Residue swaps in a helical minibinder against a HEAT repeat protein

The target is a HEAT repeat protein from the PVC group of bacteria, or possibly one domain of it. HEAT repeats are pairs of helices that stack side by side into an elongated, curved array.

Target sequence: MAVTEQLKSLVEEMPDPNGAGMYTDNIDQEKIEKAVEVIAKGGRQNLLGLIEMLGEPGAQENAKPHYALHCVVNHTLITRDEPLRKEFCEAMASQLQNMNLHPYNRSYLCQELQWAGREESCSALGEVLLDPDISDDAATALAAIGGERAAAQIRDAVGQAEGKSRLNLIDALAALTEPASADTFQEALQDKDREVRIAASLGLASLGQPDSAEPLLKAADAAQGWERTQLTKSCLVLAEKLAAGGKPNDAKRVYEHLQKARLGDNEQHIRDAAERGLAAIG

The starting design is a 92-residue minibinder.

Starting sequence: SFEEFLEEYKEKIEEVKELIKILKEIIKELKKLLKELKESGASSELIAAVKDKLEEAESMKFKSERKLERMEKKYYFMKKSHGYEFDVELFR

Predicted starting complex, target first:
Amino acid sequence: MAVTEQLKSLVEEMPDPNGAGMYTDNIDQEKIEKAVEVIAKGGRQNLLGLIEMLGEPGAQENAKPHYALHCVVNHTLITRDEPLRKEFCEAMASQLQNMNLHPYNRSYLCQELQWAGREESCSALGEVLLDPDISDDAATALAAIGGERAAAQIRDAVGQAEGKSRLNLIDALAALTEPASADTFQEALQDKDREVRIAASLGLASLGQPDSAEPLLKAADAAQGWERTQLTKSCLVLAEKLAAGGKPNDAKRVYEHLQKARLGDNEQHIRDAAERGLAAIG
Amino acid sequence: SFEEFLEEYKEKIEEVKELIKILKEIIKELKKLLKELKESGASSELIAAVKDKLEEAESMKFKSERKLERMEKKYYFMKKSHGYEFDVELFR
């Protein structure tokens, strides 16, 4: 039983929201800080108790435990208490698959992990990347935590994800810019979904790797219509990254390819962009 | 202040809602135009150009709808979490 009478009493010291749903009126910060400190001293058990107290989203009785949970998590960041931060994040991570919690409360835990979580949270967030109720929240949290461990979790889920979830995972992976994701983006260039192919092309381009030029140019050359325009823009982004990354010869090859391959009357702006890119390299 | 940040964020939500409304109207008109061009025997080049614009508008609407869903959920949770001495930067 994680919910004690002492915890209930401390939670009752949290403010109520105002008529607009904001916690800004008549806030006694000293009272709140003292209660938060006592709750935090109870460690993992009090955090699990707060999560257990979360009821139906939007219900009035949910307001105080929801507020208290955020405050104790934020307390670990404000005080820079790394052991407690890790302890609380591990407790929240342990609850991501608790199906007795409303999906919105599980989503809320992902959001708390978004700013308080570090590498210890990546595995648990990864385990819910295929859960349609909270997948986007988990991917967003992983992208915010960052690093190769977070990216690896997203890569593992991409292969099994479909539809909107798969696109959201590719977008999150692109935001991370981890070099090891290049193969995942290259595979996604062949996806059945046009939007996934476009998102993958930009993710690949953003990594700025010379070996990505050939597959990206091939995909862009084979595409038609609006997709061709978007994939060609990704090729230009890749060239810019290569030049900025000290690889001007690789950038020149991309620009020169586009000048030769984009001969349509409606593609003059691409030839012009390649010309400007070549001039900038000198 | 946090209250000003939330108000600006809500205003951006309304801007995205308005963009989606405009894109729905554009898509409707492009579908109508495409049908008229096919029935009148317009060139394959003109039909393809209108179809490309339709695909672009549909993609933009889809992306905006995804963005709106994320923004509304984030606004709900930021609104519920204010009040303990924390920096707005912690919300990202």
């Amino acid at each position: 039983m994680a919910v004690t009478e002492q915890l209930k009493s401390l939670v009752e010291e949290m403010p109520d929201p105002n008529g607009a749903g904001m916690y800004t009126d008549n806030i006694d910060q000293e009272k709140i800080e003292k209660a938060v400190e006592v709750i935090a001293k109870g460690g993992r058990q009090n955090l699990l108790g707060l999560i257990e107290m979360l009821g139906e989203p939007g219900a009035q009785e949910n307001a105080k435990p929801h507020y208290a949970l955020h405050c104790v998590v934020n307390h670990t960041l404000i005080t820079r208490d790394e052991p407690l931060r890790k302890e609380f994040c591990e407790a929240m991570a342990s609850q991501l698959q608790n199906m007795n919690l409303h999906p919105y409360n599980r989503s809320y835990l992902c959001q708390e992990l978004q700013w308080a979580g570090r590498e210890e949270s990546c595995s648990a967030l990864g385990e819910v990347l295929l859960d349609p109720d909270i997948s986007d929240d988990a991917a967003t949290a992983l992208a915010a935590i960052g690093g190769e461990r977070a990216a690896a979790q997203i890569r593992d889920a991409v292969g099994q994800a479909e539809g909107k979830s798969r696109l959201n995972l590719i977008d999150a992976l692109a935001a991370l810019t981890e070099p090891a994701s290049a193969d995942t983006f290259q595979e996604a260039l062949q996806d059945k979904d046009r939007e996934v192919r476009i998102a993958a092309s930009l993710g690949l381009a953003s990594l700025g790797q010379p070996d990505s030029a050939e597959p990206l140019l091939k995909a862009a050359d084979a595409a038609q219509g609006w997709e061709r325009t978007q994939l060609t823009k990704s090729c230009l982004v890749l060239a810019e990254k290569l030049a900025a990354g000290g690889k001007p010869n690789d950038a020149k090859r991309v620009y020169e390819h586009l000048q030769k391959a984009r001969l349509g009357d409606n593609e003059q702006h691409i030839r012009d962009a390649a010309e400007r890119g070549l001039a900038a390299i000198g | 202040s946090f209250e000003e940040f939330l108000e600006e964020y809500k205003e951006k939500i309304e801007e995205v809602k308005e963009l989606i409304k405009i894109l729905k109207e554009i898509i409707k008109e492009l579908k109508k135009l495409l049908k008229e061009l096919k029935e009148s025997g317009a060139s394959s080049e003109l039909i393809a150009a209108v179809k490309d614009k339709l695909e672009e508008a549909e993609s933009m609407k889809f992306k905006s709808e995804r963005k709106l869903e994320r923004m509304e959920k984030k606004y709900y949770f930021m609104k519920k979490s204010h009040g303990y001495e924390f920096d707005v930067e912690l919300f990202r």

All of this is computed, not measured: the structures are models, and each verdict on binding comes from how a structure prediction model rated the interface.

In the starting model, the binder's long second helix does most of the work. Near its beginning, D52, E55, E56 and S59 sit by the target's R194, E195, G225 and W226. In the middle, R66, E69, R70 and K73 pair with the target's D171, K164, D136 and D137, each facing its opposite charge. Towards the end, F77 lies against Y108 and Q111, and K80 and S81 reach H66 and H70. The loop after the helix places Y84 against I32, V36 and C71, while E85 sits close to E33, a like charge. From helix 1, E3 and L6 touch M22.

Below, "the reference" is the best design so far. A variant that ranked better replaced it; otherwise it stayed.

1. The first step combined E3H on helix 1 with S59L and F77L on helix 2. The result was a poorer predicted binder, so the starting design remained the reference. Before the change, E3 touched M22 and hydrogen-bonded to T24, S59 hydrogen-bonded to E195 beside W226, and F77 lay against Y108 and Q111. The model could not place the variant reliably, so there are no new contacts to compare. Leucine cannot hydrogen-bond through its side chain as serine does, which may have hurt at 59, but the three mutations cannot be separated.

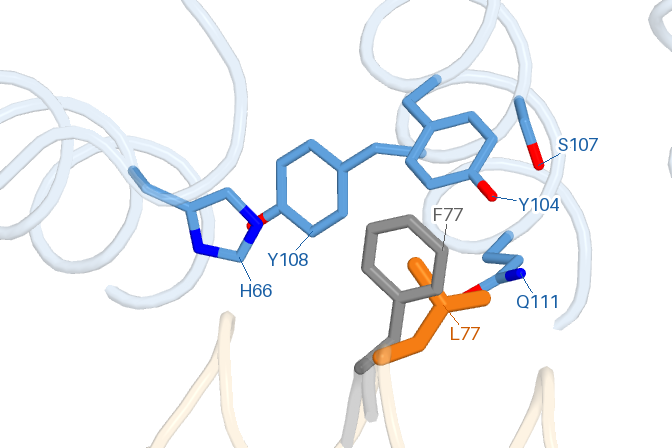
Close-up of F77L laid onto the earlier design's pose, with the old side chain in gray, the new one in orange and the target's H66, Y104, S107, Y108 and Q111 in blue. Here and below, any dashes link polar atoms that lie close in one sampled model; the text goes by what most predictions agree on, which may be fewer bonds.

2. Next came E55D, R66Q and K79E, all on helix 2. Predicted affinity fell, and the reference did not change. E55 had paired with R194, R66 had bridged to D171 while hydrogen-bonding to N168, and K79 had rested on G21. Again the variant had no dependable placement. Glutamine is neutral, so R66Q gives up the charge attraction to D171; that is a likely contributor, though not an isolated one.

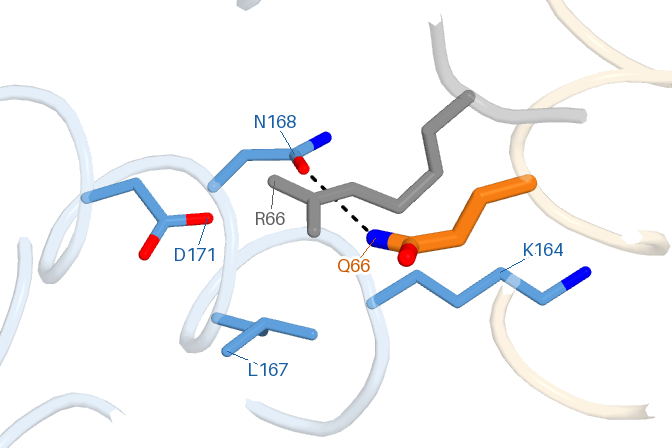
Close-up of R66Q with the target's K164, L167, N168 and D171.

3. This step paired S81Q, at the end of helix 2, with E85G in the following loop. The modelled interaction got stronger, and both mutations were carried forward. S81 had only touched H70. Q81 contacted H70 and Y108 and hydrogen-bonded to both, with its backbone also bonding to H70. At 85, glycine removed the negative charge near E33 and was left with marginal contact to N74 and I78. Longer polar reach at 81 and less repulsion at 85 are both plausible reasons, and the pair was never split.

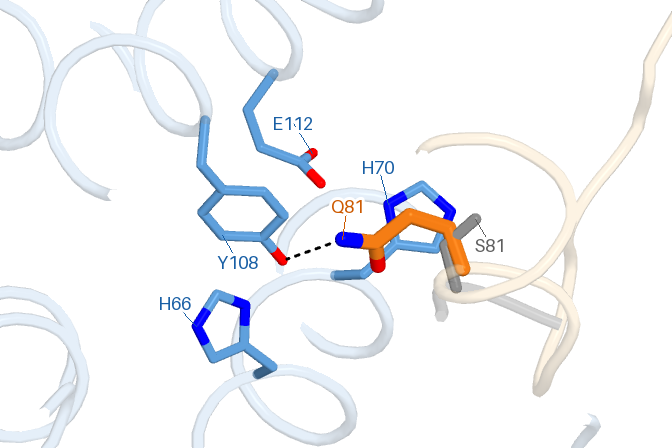
Close-up of S81Q with the target's H66, H70, Y108 and E112.

4. D52N and Y76F on helix 2 were tried with G83M in the loop. The prediction was essentially level with the reference, which was kept. N52 exchanged a contact with G225 for a side-chain hydrogen bond to the backbone of W226. F76 kept Y104 and added P57, while M83 found no lasting partner. Elsewhere, F77 and Q81 both lost Y108, and Y84 lost V36. These gains and losses may have roughly cancelled.

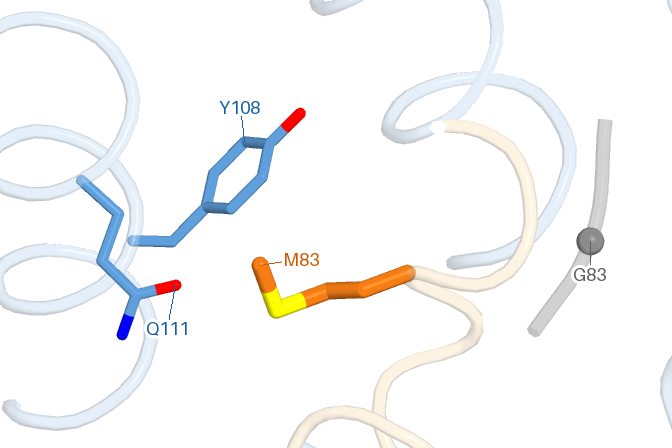
Close-up of G83M, with the old binder laid onto the new pose, and the target's Y108 and Q111.

5. Here E3Y on helix 1 was joined by E55D and R70Y on helix 2. Predicted affinity dropped a long way, and the reference stood. In it, E3 touched M22 and T24, E55 paired with R194, and R70 bridged to D136 and hydrogen-bonded to N168. The variant could not be placed with confidence. Tyrosine has no positive charge to offer D136, so R70Y is a reasonable suspect, but only a suspect.

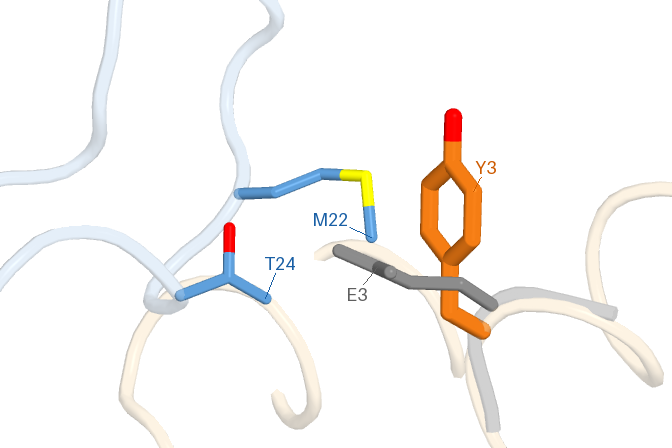
Close-up of E3Y laid onto the earlier design's pose, with the target's M22 and T24.

6. E3L, F77S and Q81H were made together. This was a poorer predicted binder than the reference, which stayed in place. F77 had been lying against H70, Y108, Q111 and E112, and Q81 had been hydrogen-bonding to H70 and Y108. No trustworthy placement emerged for the variant. Serine is small and polar, so it could not fill the space of a phenylalanine ring, which may account for part of the loss.

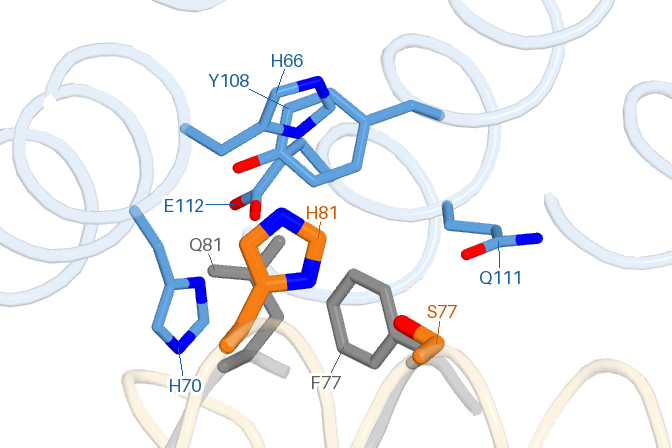
Close-up of Q81H and F77S laid onto the earlier design's pose, with the target's H66, H70, Y108, Q111 and E112.

7. K80L, near the end of helix 2, was tested alone. It made a better predicted binder and became the new reference. Both side chains lay against H66, so the partner did not change, only the chemistry: greasy leucine probably suits the histidine ring better than charged lysine. Nearby, Y76 gained contact with P57 and a side-chain hydrogen bond to the backbone of G58, while K79 lost one to the backbone of A20.

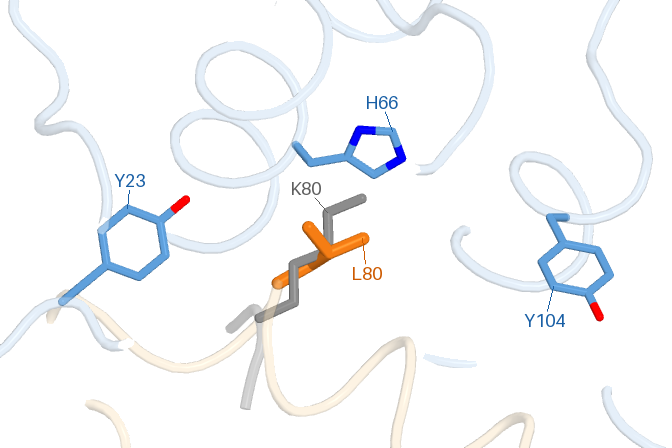
Close-up of K80L with the target's Y23, H66 and Y104.

8. F77N was also a lone mutation, on the face of helix 2 that meets Y104, S107, Y108 and Q111. Predicted affinity fell, and F77 was retained. N77 kept Q111 and gained a hydrogen bond to it, but lost the other three residues. Away from the site, F91 lost W115. The single hydrogen bond apparently did not make up for the lost aromatic surface.

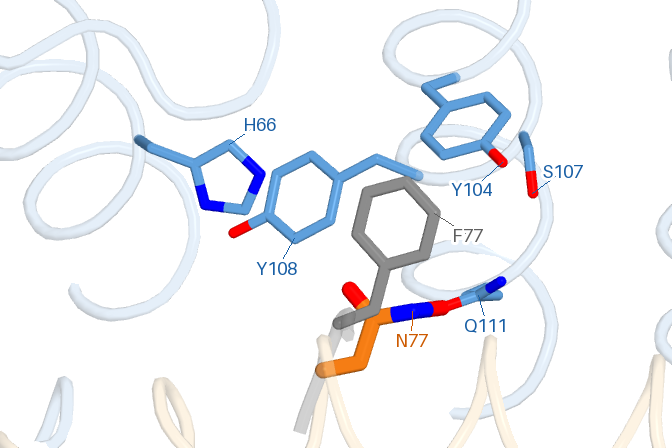
Close-up of F77N with the target's H66, Y104, S107, Y108 and Q111.

9. D52T on helix 2 was combined with Y84R and L90K in the C-terminal stretch. The variant was a better predicted binder, and all three mutations entered the reference. T52 touched W226 as well as G225. R84 lay against Y67, H70 and C71, giving up E33, V36, H75, I78 and a backbone hydrogen bond to N74. K90 left W115 for the fringe of Q29 and E33. Losing a negative charge near W226 may have helped at 52, but the contacts do not show which mutation mattered.

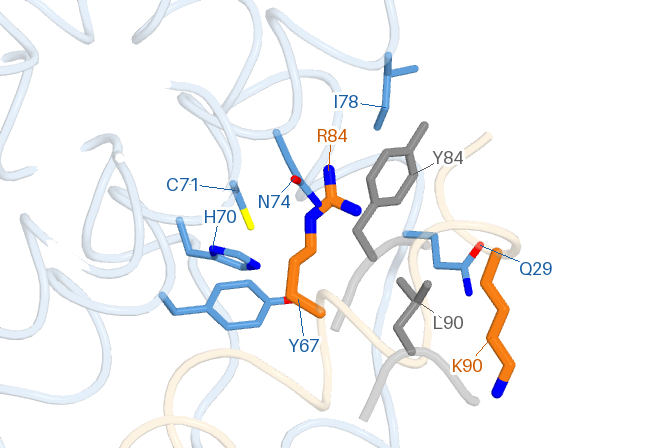
Close-up of Y84R and L90K, with the old binder laid onto the new pose, and the target's Q29, Y67, H70, C71, N74 and I78.

10. F62L, K73H and Q81K, all on helix 2, were introduced together. The modelled interaction became far weaker, leaving the reference as it was. L62 touched the same L167 and E195 as before. H73 kept Y104 and hydrogen-bonded to S107, Q111 and D137, but the salt bridge to D137 was gone. K81 held H70 and lost Y108 and E112, and R66 lost K164. The missing salt bridge at 73 is one likely cause among several.

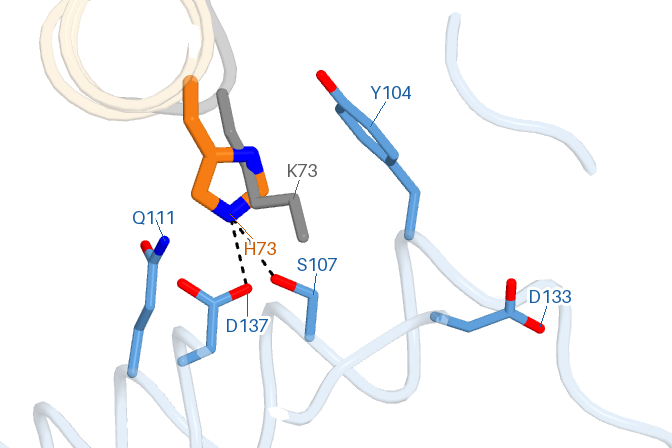
Close-up of K73H with the target's Y104, S107, Q111, D133 and D137.

11. Y76Q and K79E sit close together on helix 2. With both in place, predicted affinity fell sharply, and neither was kept. Q76 stayed against Y104 but lost P57, and E79 had no lasting contact where K79 had grazed A20, G21 and Y23. R66 also lost K164, and K73 lost Y104. Replacing an aromatic ring with a polar chain at 76 probably cost contact surface, though the charge reversal at 79 is tangled up with it.

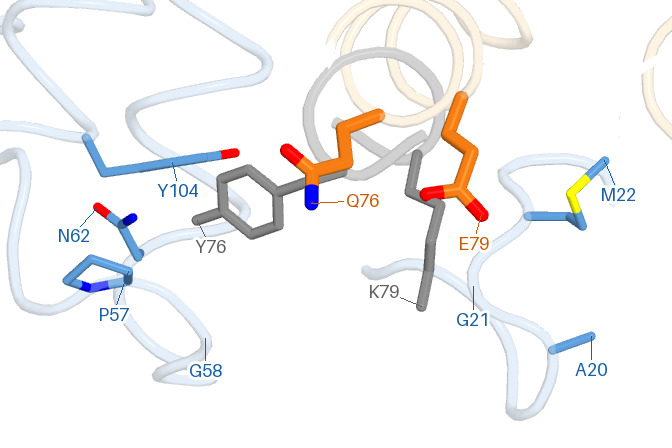
Close-up of Y76Q and K79E with the target's A20, G21, M22, P57, G58, N62 and Y104.

12. F77M was tried alongside K79S. This was a much poorer predicted binder, so the reference was unchanged. M77 still met Y108 and Q111 and picked up E112 in place of S107, while S79 only grazed Y23. The whole binder moved: E55 gained a salt bridge with R194 and L80 gained Y23 and H70, but R66 lost K164, and both K73 and Y76 lost Y104. Methionine is greasy but not aromatic, which may matter here, yet the shift prevents a clean reading.

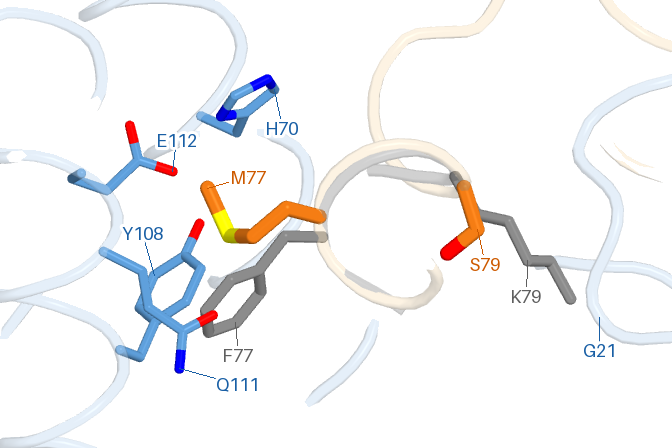
Close-up of F77M and K79S, with the old binder laid onto the new pose, and the target's G21, H70, Y108, Q111 and E112.

13. E55D and F77Y came as a pair on helix 2. Predicted affinity was far lower, and the reference held. D55 gained a salt bridge with R194 and touched W226, but lost the side-chain hydrogen bond to that residue's backbone. Y77 kept Y108 and Q111, lost S107 and hydrogen-bonded to E112. R66 again lost K164. These contacts do not explain so large a drop.

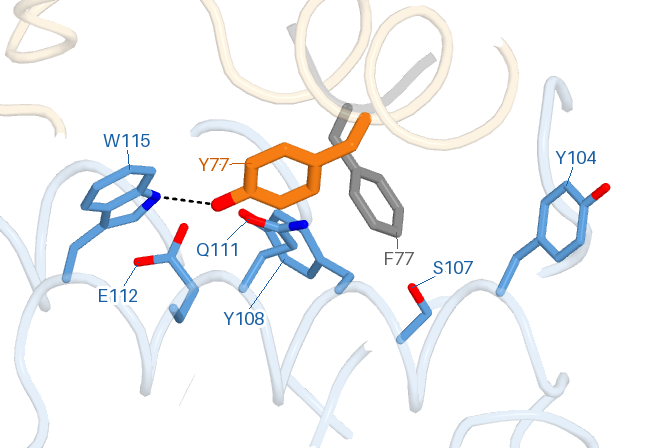
Close-up of F77Y with the target's Y104, S107, Y108, Q111, E112 and W115.

14. K10A on helix 1 was made together with R84V in the loop. The modelled interaction strengthened, and both were carried forward. Position 10 had no steady target contact before or after, so the visible changes are at 84. V84 kept Y67, H70 and C71, added N74 and formed a backbone hydrogen bond to H70; L80 also gained A63. A compact, greasy side chain probably fits this patch better than a charged one.

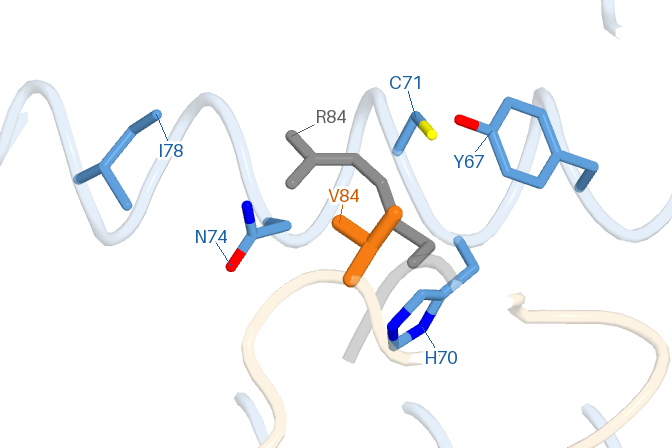
Close-up of R84V with the target's Y67, H70, C71, N74 and I78.

15. F62I and Q81S on helix 2 were combined with H82G in the loop. This was a better predicted binder and replaced the reference. I62 kept E195 but lost L167. S81 kept H70 and gave up Y108 and the hydrogen bond to E112, returning this position to its original residue. G82 only skimmed Y23 and Y67, K73 lost S107, and L80 lost A63. Contacts were mostly lost, so they do not explain the gain.

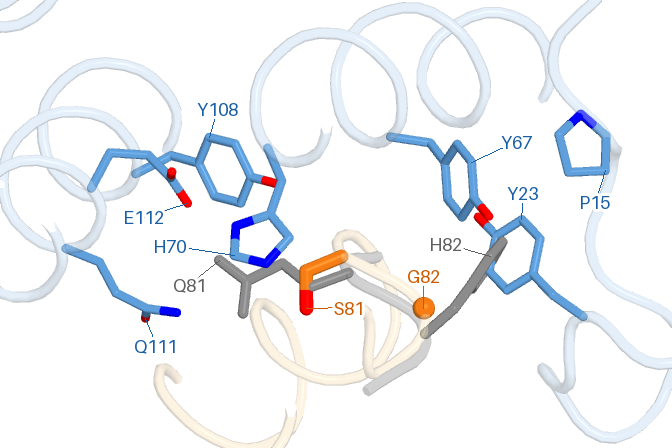
Close-up of Q81S and H82G with the target's P15, Y23, Y67, H70, Y108, Q111 and E112.

The design from step 15 is the best overall, and its predicted affinity is far above that of the start.

Final sequence: SFEEFLEEYAEKIEEVKELIKILKEIIKELKKLLKELKESGASSELIAAVKTKLEEAESMKIKSERKLERMEKKYYFMKLSGGVGFDVEKFR

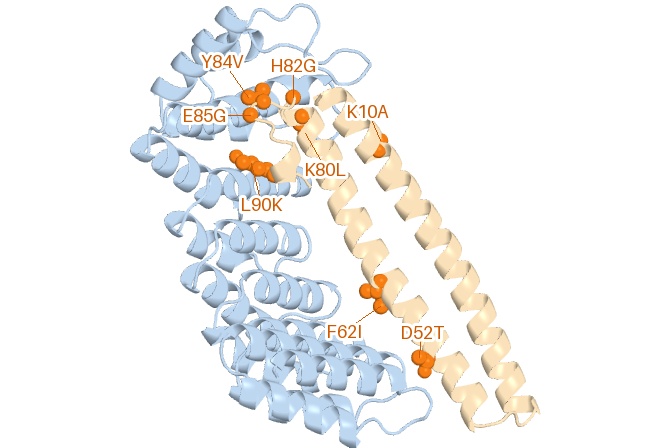
The whole final complex, with the target in pale blue, the binder in pale orange and the side chains that differ from the start as orange spheres.

What does this target want from a binder? The predictions favor a long helix with matched charges through its middle: R66 facing D171, E69 facing K164, R70 facing D136 and K73 facing D137. Variants that removed the charge at 66, 70 or 73 all ranked lower, though always with other mutations present.

Further along, the predictions favor aromatic side chains. F77 is the firmest case: asparagine was worse on its own, and leucine, serine, methionine and tyrosine all sat in losing combinations, so even another aromatic ring is not a proven substitute. At 76, phenylalanine appeared in a variant that broke even and glutamine in one that lost badly. Position 80 favors greasy leucine over lysine beside H66, the other result from a mutation tested alone. Small, greasy valine at 84 looks favorable against Y67, H70 and C71.

Some positions remain open. At 81, serine and glutamine each appeared in improved designs, while histidine and lysine appeared only in losing ones. At 62, isoleucine was in an improved set and leucine in a poor one. E3, E55 and K79 are best left alone, since every variant that changed them ranked lower, always in company. The predictions also advise against a negative charge near E33, and against trading F77's broad contact for a single hydrogen bond.